Client: What surface of the target, a cupin from Polynucleobacter, does this nanobody cover?

Target sequence: MNTTQFIELLQQEGYPDPVEVRQTPNGSLGEHTHPFTVKALVIDGSIDITIQGNRKTYSIGDVFQLEFEEPHSESYGATGVIYLASRNH

Starting binder sequence: EVQVVESGGGLVQPGGSLRLSCAASGFSFSGYTATIGWYRQAPGNQHERVAIIFAAGITYYPDSVKGRFTISRDNAKNTGYLQMNSLKSEDTAVYYCATTIVDPSGSEKGYWGQGTQVTVSS

Folding the sequences together gives this model.
């Protein structure tokens, strides 16, 4: 999925316009939650998201989604990650 | 205090051009990932997205302005710009700049200016 397709998908689903997020090479965040739903498109690098012990890798063109208050942890690839994130409160 | 201030609005004839500026103060783009958007609202209408620029340099325009408007940014000046060409009466609106910053921890903060009036007189 490219950036234009992603922004149009967000509009169709009632999500706000996305913001850019960057994370450092080989970085990580321990388990946490958010008081919002997330839909995000990876545009550079990669991110691993672990939910209830299940790890999944997202690369360029992949979309990931986190539910309201969903516990998860994150780690980033060797070049870090850049993704466009829409946060729906 | 973090502030976002729009400028460059005014009265212009159809077919004319204006350049809007979005000056951010109270933070530096070098320490944050900033996404800059321009939005507009005409009387009786909802806010309409006009342009978005990401820190990576990727841009988005809706069909209503594509080819006529150009968003850009100068990170050294903490400023975003909207070049508006071939203006039409339907472009008459208050234009708002929205800047969203994301710090290294992933925390997001959004700032909106008070708006600048653009009037295209027929």
């Amino acid at each position: 999925m490219n950036t234009t397709q992603f922004i149009e998908l967000l509009q169709q689903e009632g999500y706000p316009d996305p913001v850019e997020v960057r994370q450092t090479p080989n970085g990580s965040l321990g388990e946490h939650t958010h008081p919002f739903t997330v839909k995000a498109l990876v545009i550079d690098g990669s991110i691993d998201i672990t939910i209830q012990g299940n790890r999944k890798t997202y690369s360029i063109g992949d979309v990931f989604q986190l539910e309201f208050e969903e516990p998860h942890s994150e780690s980033y690839g060797a070049t870090g990650v850049i993704y466009l994130a829409s946060r729906n409160h | 205090e973090v502030q976002v201030v729009e400028s460059g609005g005014g009265l212009v004839q159809p077919g004319g051009s204006l350049r809007l500026s979005c000056a951010a103060s109270g933070f530096s783009f070098s320490g944050y990932t900033a996404t800059i958007g321009w939005y507009r609202q005409a009387p009786g209408n909802q806010h309409e997205r006009v342009a978005i620029i990401f820190a990576a340099g990727i841009t988005y325009y809706p069909d209503s302005v594509k080819g006529r408007f150009t968003i850009s940014r100068d990170n050294a000046k903490n400023t975003g710009y909207l070049q508006m060409n071939s203006l039409k009466s339907e472009d008459t609106a208050v234009y708002y700049c929205a800047t969203t910053i994301v710090d290294p921890s992933g925390s997001e903060k959004g700032y909106w200016g008070q708006g600048t009036q653009v009037t295209v007189s027929s």

Consultant: It covers the target's helix from Thr3 to Gln11, the loop and strand from Asp17 to Arg22, and the strand carrying Leu84 and Arg87. Numbering is sequential along each chain, with no antibody scheme. The structures and binding effects are all predicted, so they may be mistaken.

Client: Estimate whether the binder mutations Val102Lys/Gly106Gln improve, impair or maintain binding.

Consultant: They likely impair it. In the parent sequence, the best design so far, Val102 in CDR3 rests on target Val21, and Gly106 makes a backbone hydrogen bond to target Arg87. The variant has no reliable pose, and neither mutation can be blamed alone.

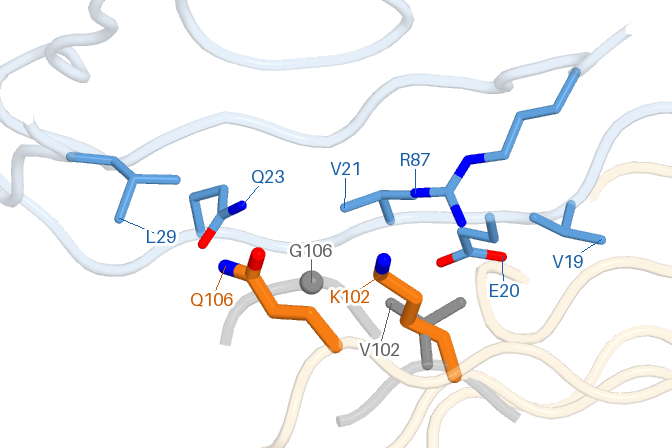
Val102Lys/Gly106Gln near target Val21 and Arg87, with old side chains gray, new ones orange and target residues blue. In every panel, a dashed line is a polar contact in that particular model; the description keeps to bonds found in a majority of the models.

Client: What does Thr33Trp/Thr35Trp do to binding?

Consultant: It greatly weakens predicted binding. In CDR1, Thr33 lies against target Glu20 and Arg22, while Thr35 hydrogen-bonds to the Glu20 backbone. The variant cannot be placed with confidence, perhaps because two bulky rings do not fit so close to the strand.

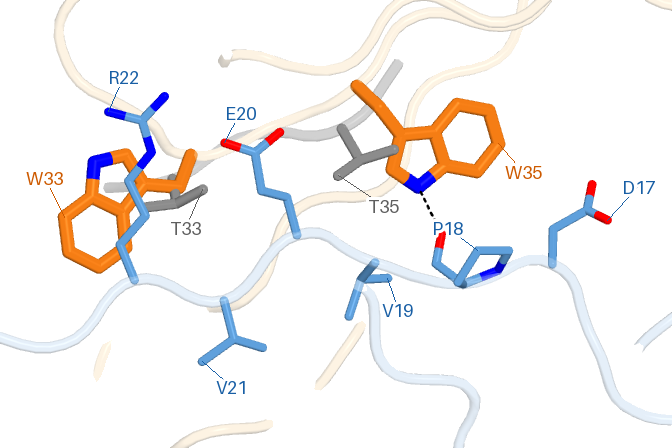
Thr33Trp/Thr35Trp beside target Val19, Glu20 and Arg22.

Client: Would Phe54Leu/Ser107Ala be considered affinity-maturing?

Consultant: No, it sharply erodes predicted affinity. Phe54 in CDR2 nestles among target Ile7, Pro18, Glu20 and Leu84, whereas binder Ser107 only grazes target Arg87. No dependable pose emerges. The lost ring is the likelier cause, though this pair cannot establish that.

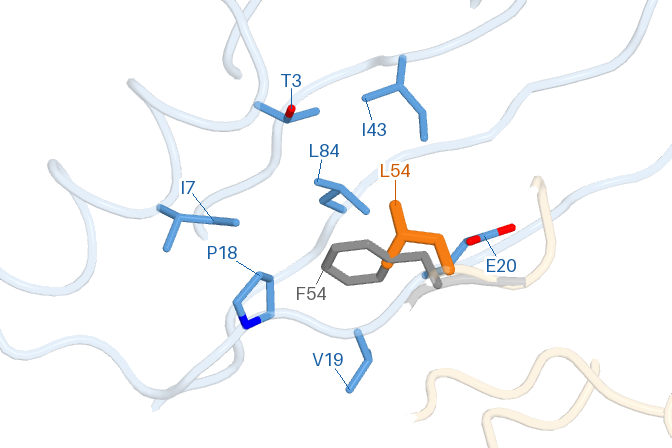
Phe54Leu among target Ile7, Pro18, Ile43 and Leu84.

Client: Characterise the binding outcome of Phe54Leu alone.

Consultant: Severely impaired binding is predicted, again without a trustworthy pose, so this mutation is enough by itself. Leucine is hydrophobic too, which suggests that bridging the target's helix and strands takes the reach and flat face of the ring.

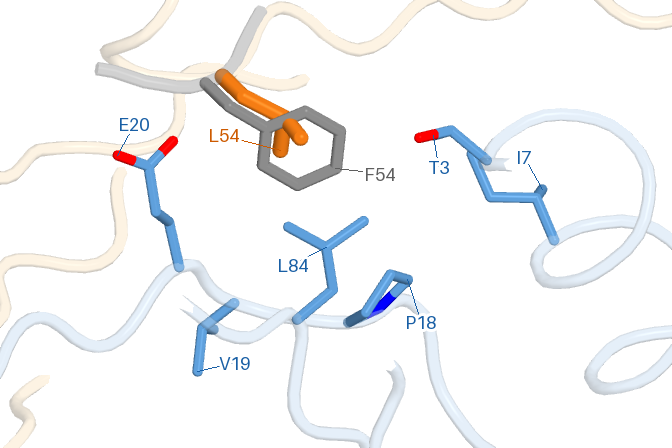
Phe54Leu with target Ile7, Pro18, Glu20 and Leu84.

Client: If the parent sequence acquires Tyr60Trp/Pro104Glu, which way does binding move?

Consultant: Downward, most likely. Trp60 keeps the tyrosine's contacts with target Thr4 and Ile7 and adds Gln11, but binder Thr35 loses its hydrogen bond to the target backbone. In CDR3, Pro104 only brushes target Gln23, and its glutamate replacement finds no lasting partner.

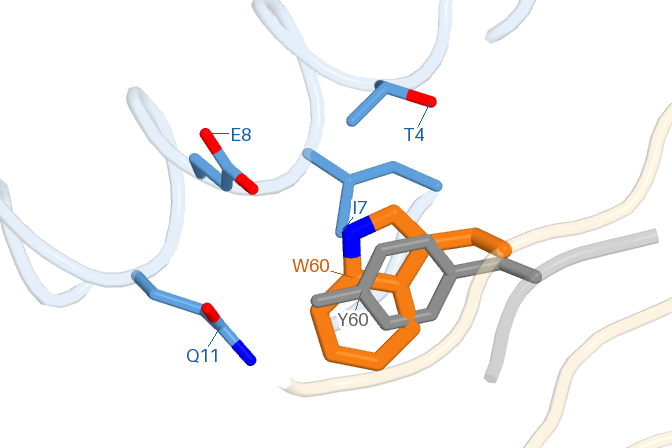
Tyr60Trp beside target Thr4, Ile7 and Gln11.

Client: What is your estimate for Phe54Tyr/Tyr60Arg?

Consultant: It likely impairs binding severely, and leaves the pose uncertain. One mutation brings a hydroxyl to the largely nonpolar patch around target Ile7 and Leu84; the other replaces the ring on the target helix with a charged chain. Either could be responsible.

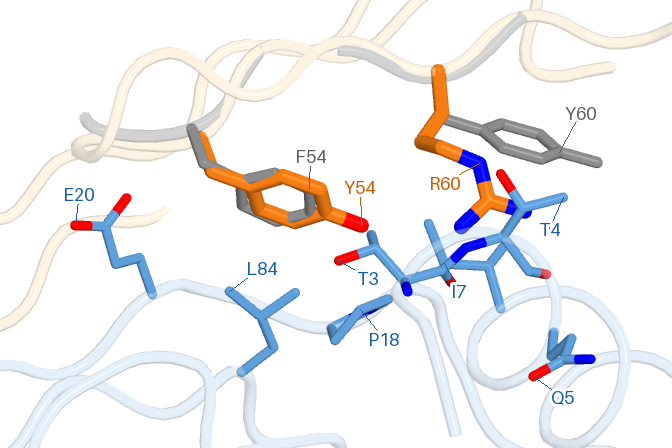
Phe54Tyr/Tyr60Arg laid onto the parent sequence's pose, near target Thr4, Ile7 and Leu84.

Client: How does Thr33Asp affect binding?

Consultant: It is expected to weaken it. Aspartate forms a salt bridge with target Arg22, but also puts a negative charge near target Glu20. Neutral threonine touches both, and the new repulsion plausibly outweighs the attraction.

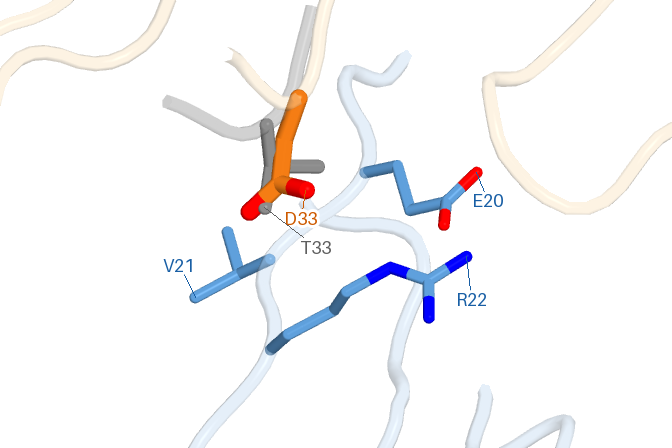
Thr33Asp with target Glu20 and Arg22.

Client: Would Tyr60Trp alone mature affinity?

Consultant: No, it erodes modelled affinity even without Pro104Glu. The larger ring again reaches target Gln11, and binder Thr35 again loses its bond to the target Glu20 backbone. Extra bulk at the helix may shift the binder's seating on the strand.

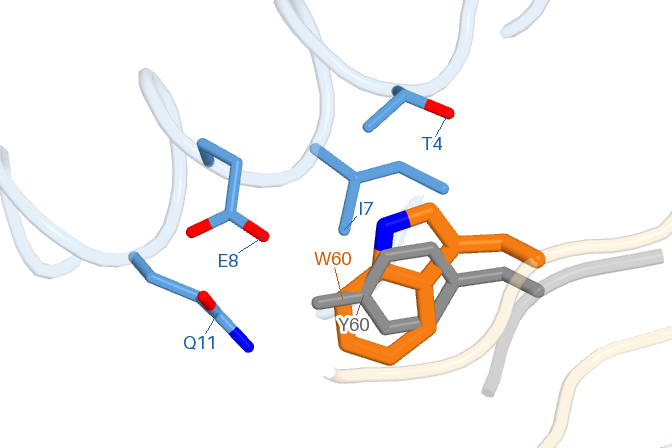
Tyr60Trp with target Thr4, Ile7, Glu8 and Gln11.

Client: Characterise the outcome of Ile52Asn.

Consultant: Impaired binding is predicted. Ile52 in CDR2 leans on target Asp17, while the polar asparagine holds no consistent contact. Binder Thr35 also loses its bond to the target backbone, so the isoleucine may help position its neighbours.

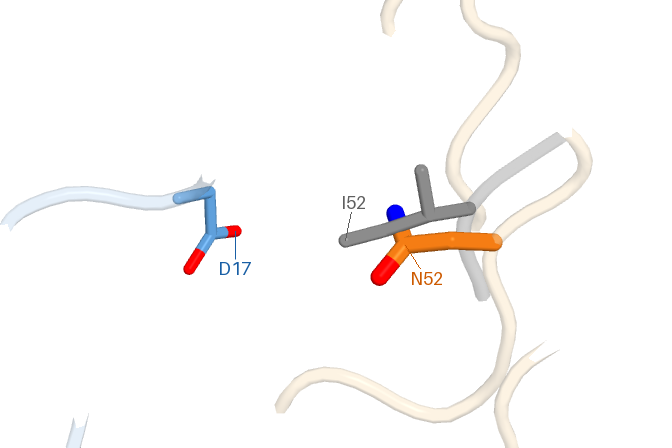
Ile52Asn beside target Asp17.

Client: Suppose the parent sequence acquires Tyr60Phe/Gly106Gln. Where does binding go?

Consultant: Upward, most likely, and this variant becomes the parent sequence. Phe60 keeps target Thr4 and Ile7 and adds Glu8. Gln106 retains the backbone bond to target Arg87, and its side chain touches target Leu29 and hydrogen-bonds to Glu74 and Tyr83. Binder Pro104 gains a backbone bond to target Gln23, while binder Ile52 leaves target Asp17. Glutamine offers polar reach that glycine lacks, but neither mutation is isolated.

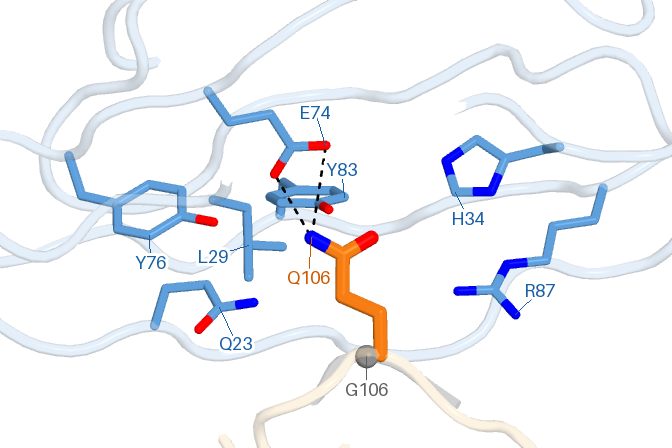
Gly106Gln among target Leu29, Glu74, Tyr83 and Arg87.

Client: Does Val102Tyr/Gln106Trp improve, impair or maintain binding?

Consultant: It likely impairs it greatly. Binder Val102 now rests on target Val19, and Gln106 has polar partners in target Glu74 and Tyr83. With two large aromatics there is no convincing pose, possibly through crowding or lost hydrogen bonds.

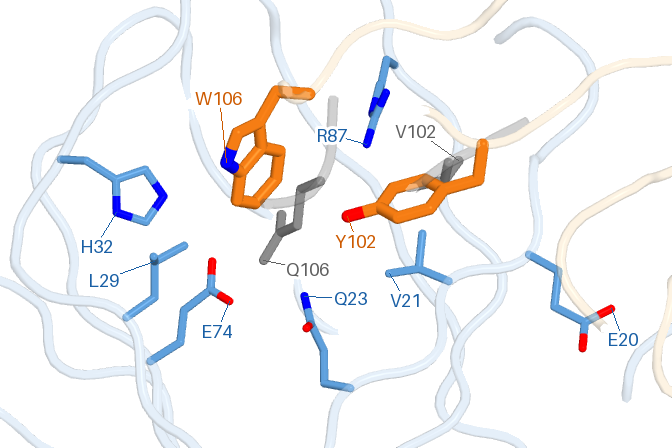
Val102Tyr/Gln106Trp near target Val21, Leu29, Glu74 and Arg87.

Client: What does Ala56Ser do?

Consultant: It strengthens predicted binding and joins the parent sequence. This CDR2 position keeps its backbone hydrogen bond to target Glu20, and the small hydroxyl adds a second bond, which probably explains the gain. CDR3 contacts shift too: Gln106 trades target Leu29 and Glu74 for Gln23, and binder Pro104 loses its bond to that residue.

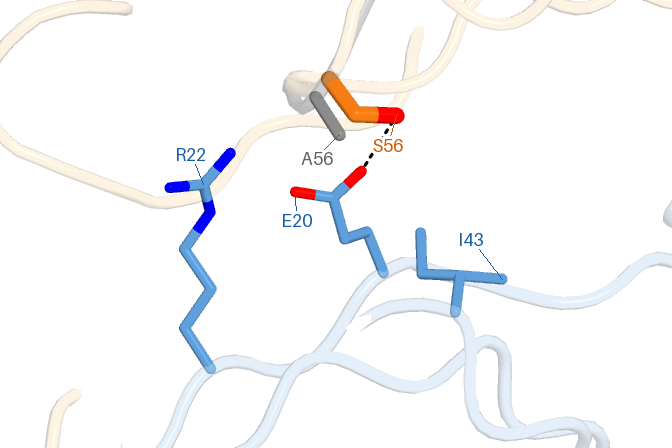
Ala56Ser with target Glu20, Arg22 and Ile43.

Client: Is Gln106Arg an affinity-maturing mutation?

Consultant: No, predicted affinity stays about flat, and glutamine remains. Arginine still touches target Gln23 and forms a salt bridge with Glu74, but the backbone bond to target Arg87 disappears. The gain and loss may cancel.

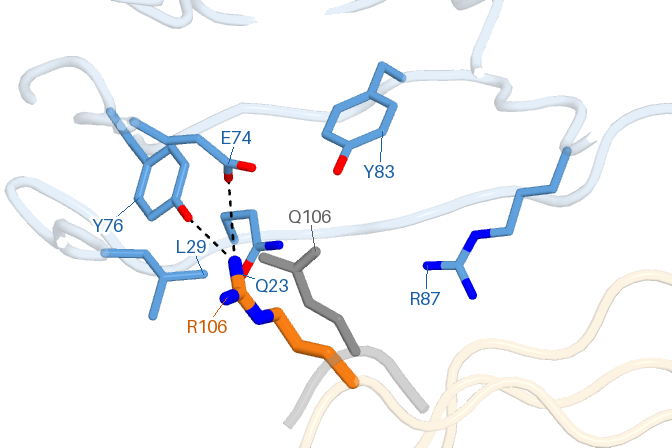
Gln106Arg among target Gln23, Glu74 and Arg87.

Client: How would you characterise Ser107Asn/Glu108Met?

Consultant: Improved binding is predicted, and both mutations carry forward. Binder position 108 gives up a salt bridge with target Arg87 to lie against both Val19 and Arg87, while binder Phe60 loses target Glu8. Neither residue at 107 steadily touches the target, so methionine's nonpolar packing is the likelier explanation, though unproven.

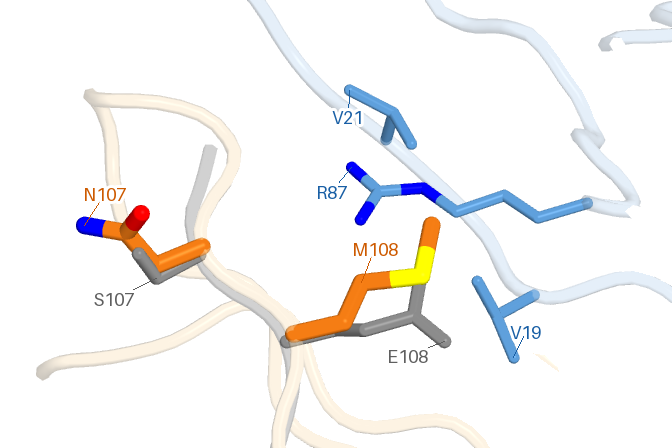
Ser107Asn/Glu108Met near target Val19, Val21 and Arg87.

Client: If the parent sequence then acquires Met108Trp, which way does binding move?

Consultant: Upward, most likely, and the mutation is kept. Tryptophan holds on to target Val19 and Arg87 and extends to Val21, Ala85 and Ser86. Its broad ring appears to cover both strands more fully than the slender methionine can.

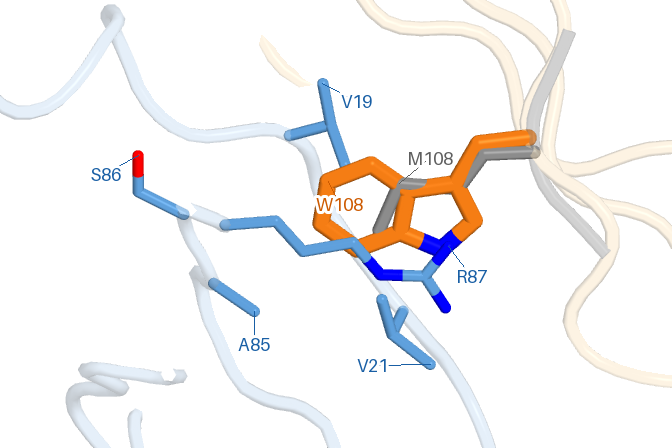
Met108Trp with target Val19, Val21, Ala85, Ser86 and Arg87.

Client: Estimate the effect of Ser56Asn.

Consultant: It likely impairs binding severely. The backbone bond to target Glu20 survives, but asparagine merely presses against that residue where serine hydrogen-bonds. Alanine lacks that bond too, so the contacts do not fully explain so large a drop; the bigger side chain may fit poorly.

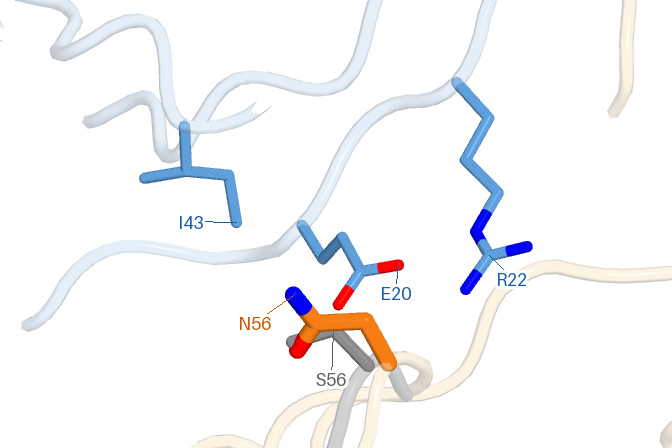
Ser56Asn beside target Glu20, Arg22 and Ile43.

Client: What does Thr35Trp/Ser56His do to binding?

Consultant: It is expected to weaken it greatly, with no credible pose remaining. Binder Thr35 touches target Val19, and both original residues hydrogen-bond to target Glu20. Rings probably cannot substitute for these small hydroxyl side chains, although their separate costs are unknown.

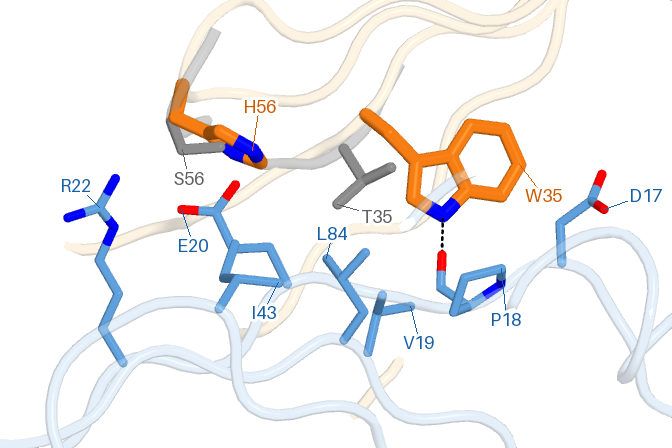
Thr35Trp/Ser56His around target Val19, Glu20 and Arg22.

Client: Would the reversion Trp108Glu mature affinity?

Consultant: No, it erodes computed affinity. The salt bridge with target Arg87 returns, but the broad packing across the strands goes. Binder Phe60 regains target Glu8, and binder Gln106 regains target Leu29 and Glu74, without making up the difference. Coverage seems to matter more here than charge pairing.

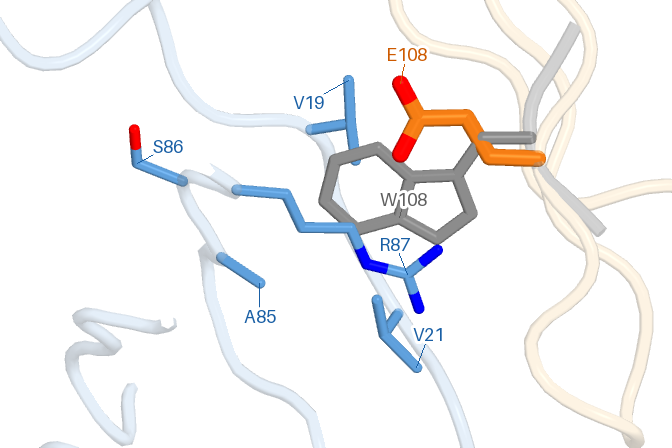
Trp108Glu with target Val19, Val21 and Arg87.

Client: Characterise the outcome of Ser56Ala/Phe60His.

Consultant: Impaired binding is predicted. Alanine drops the side-chain bond to target Glu20, while the more polar histidine still meets target Thr4 and Ile7. Binder Thr35 and Ile52 lose packing that the parent sequence has with target Val19 and Asp17, respectively, and binder Arg49 loses its bond to target Gln11. This fits serine's earlier benefit, but histidine may contribute.

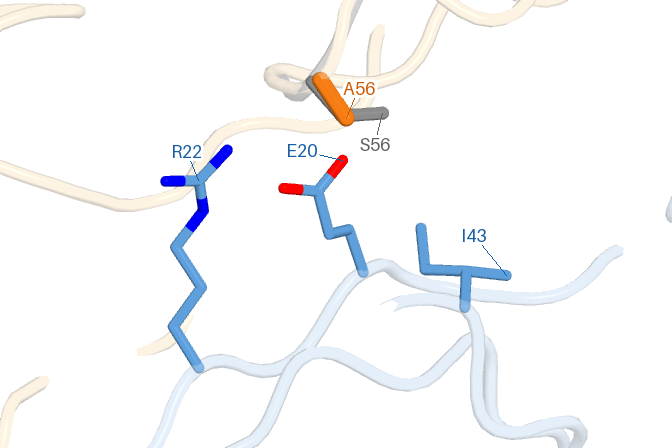
Ser56Ala near target Glu20, Arg22 and Ile43.

Client: Which design comes out best overall?

Consultant: The one carrying Ala56Ser/Tyr60Phe/Gly106Gln/Ser107Asn/Glu108Trp. It is predicted to bind far better than the starting design, with a confidently modelled interface.

Final binder sequence: EVQVVESGGGLVQPGGSLRLSCAASGFSFSGYTATIGWYRQAPGNQHERVAIIFASGITFYPDSVKGRFTISRDNAKNTGYLQMNSLKSEDTAVYYCATTIVDPSQNWKGYWGQGTQVTVSS

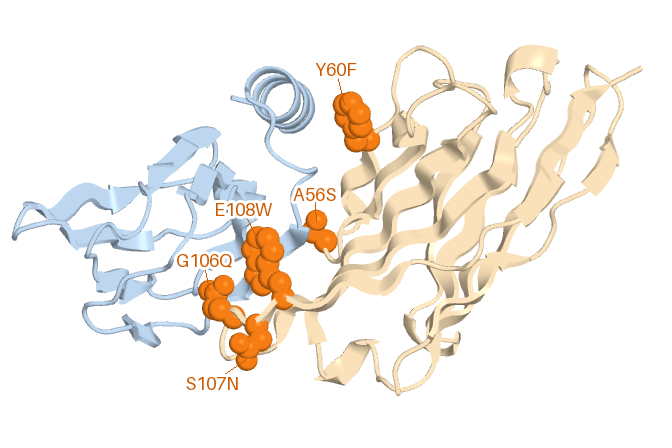
The whole final complex, with the target pale blue, the binder pale orange and side chains that differ from the start as orange spheres.

Client: So what does this target want from a binder?

Consultant: The predictions favor two aromatic anchors on the binder: Phe54 among target Ile7, Pro18 and Leu84, and Trp108 across target Val19, Val21 and Ala85 to Arg87. They also favor small hydroxyl residues, binder Thr35 and Ser56, hydrogen-bonding to target Glu20. Binder Phe60 on the helix and Gln106 near target Arg87 are favored as a pair, with arginine about equal at 106. Around target Asp17, binder Ile52 is preferred to asparagine, and framework Tyr39 and Arg49 supply polar contacts whose importance is untested.

The predictions argue against leucine at binder position 54, tryptophan at 60, asparagine at 56, aspartate at 33 and a return to glutamate at 108. Large rings at 33, 35, 56, 102 and 106 also fare poorly, though only paired mutations show this. A new salt bridge is not enough when it displaces good packing or brings like charges together.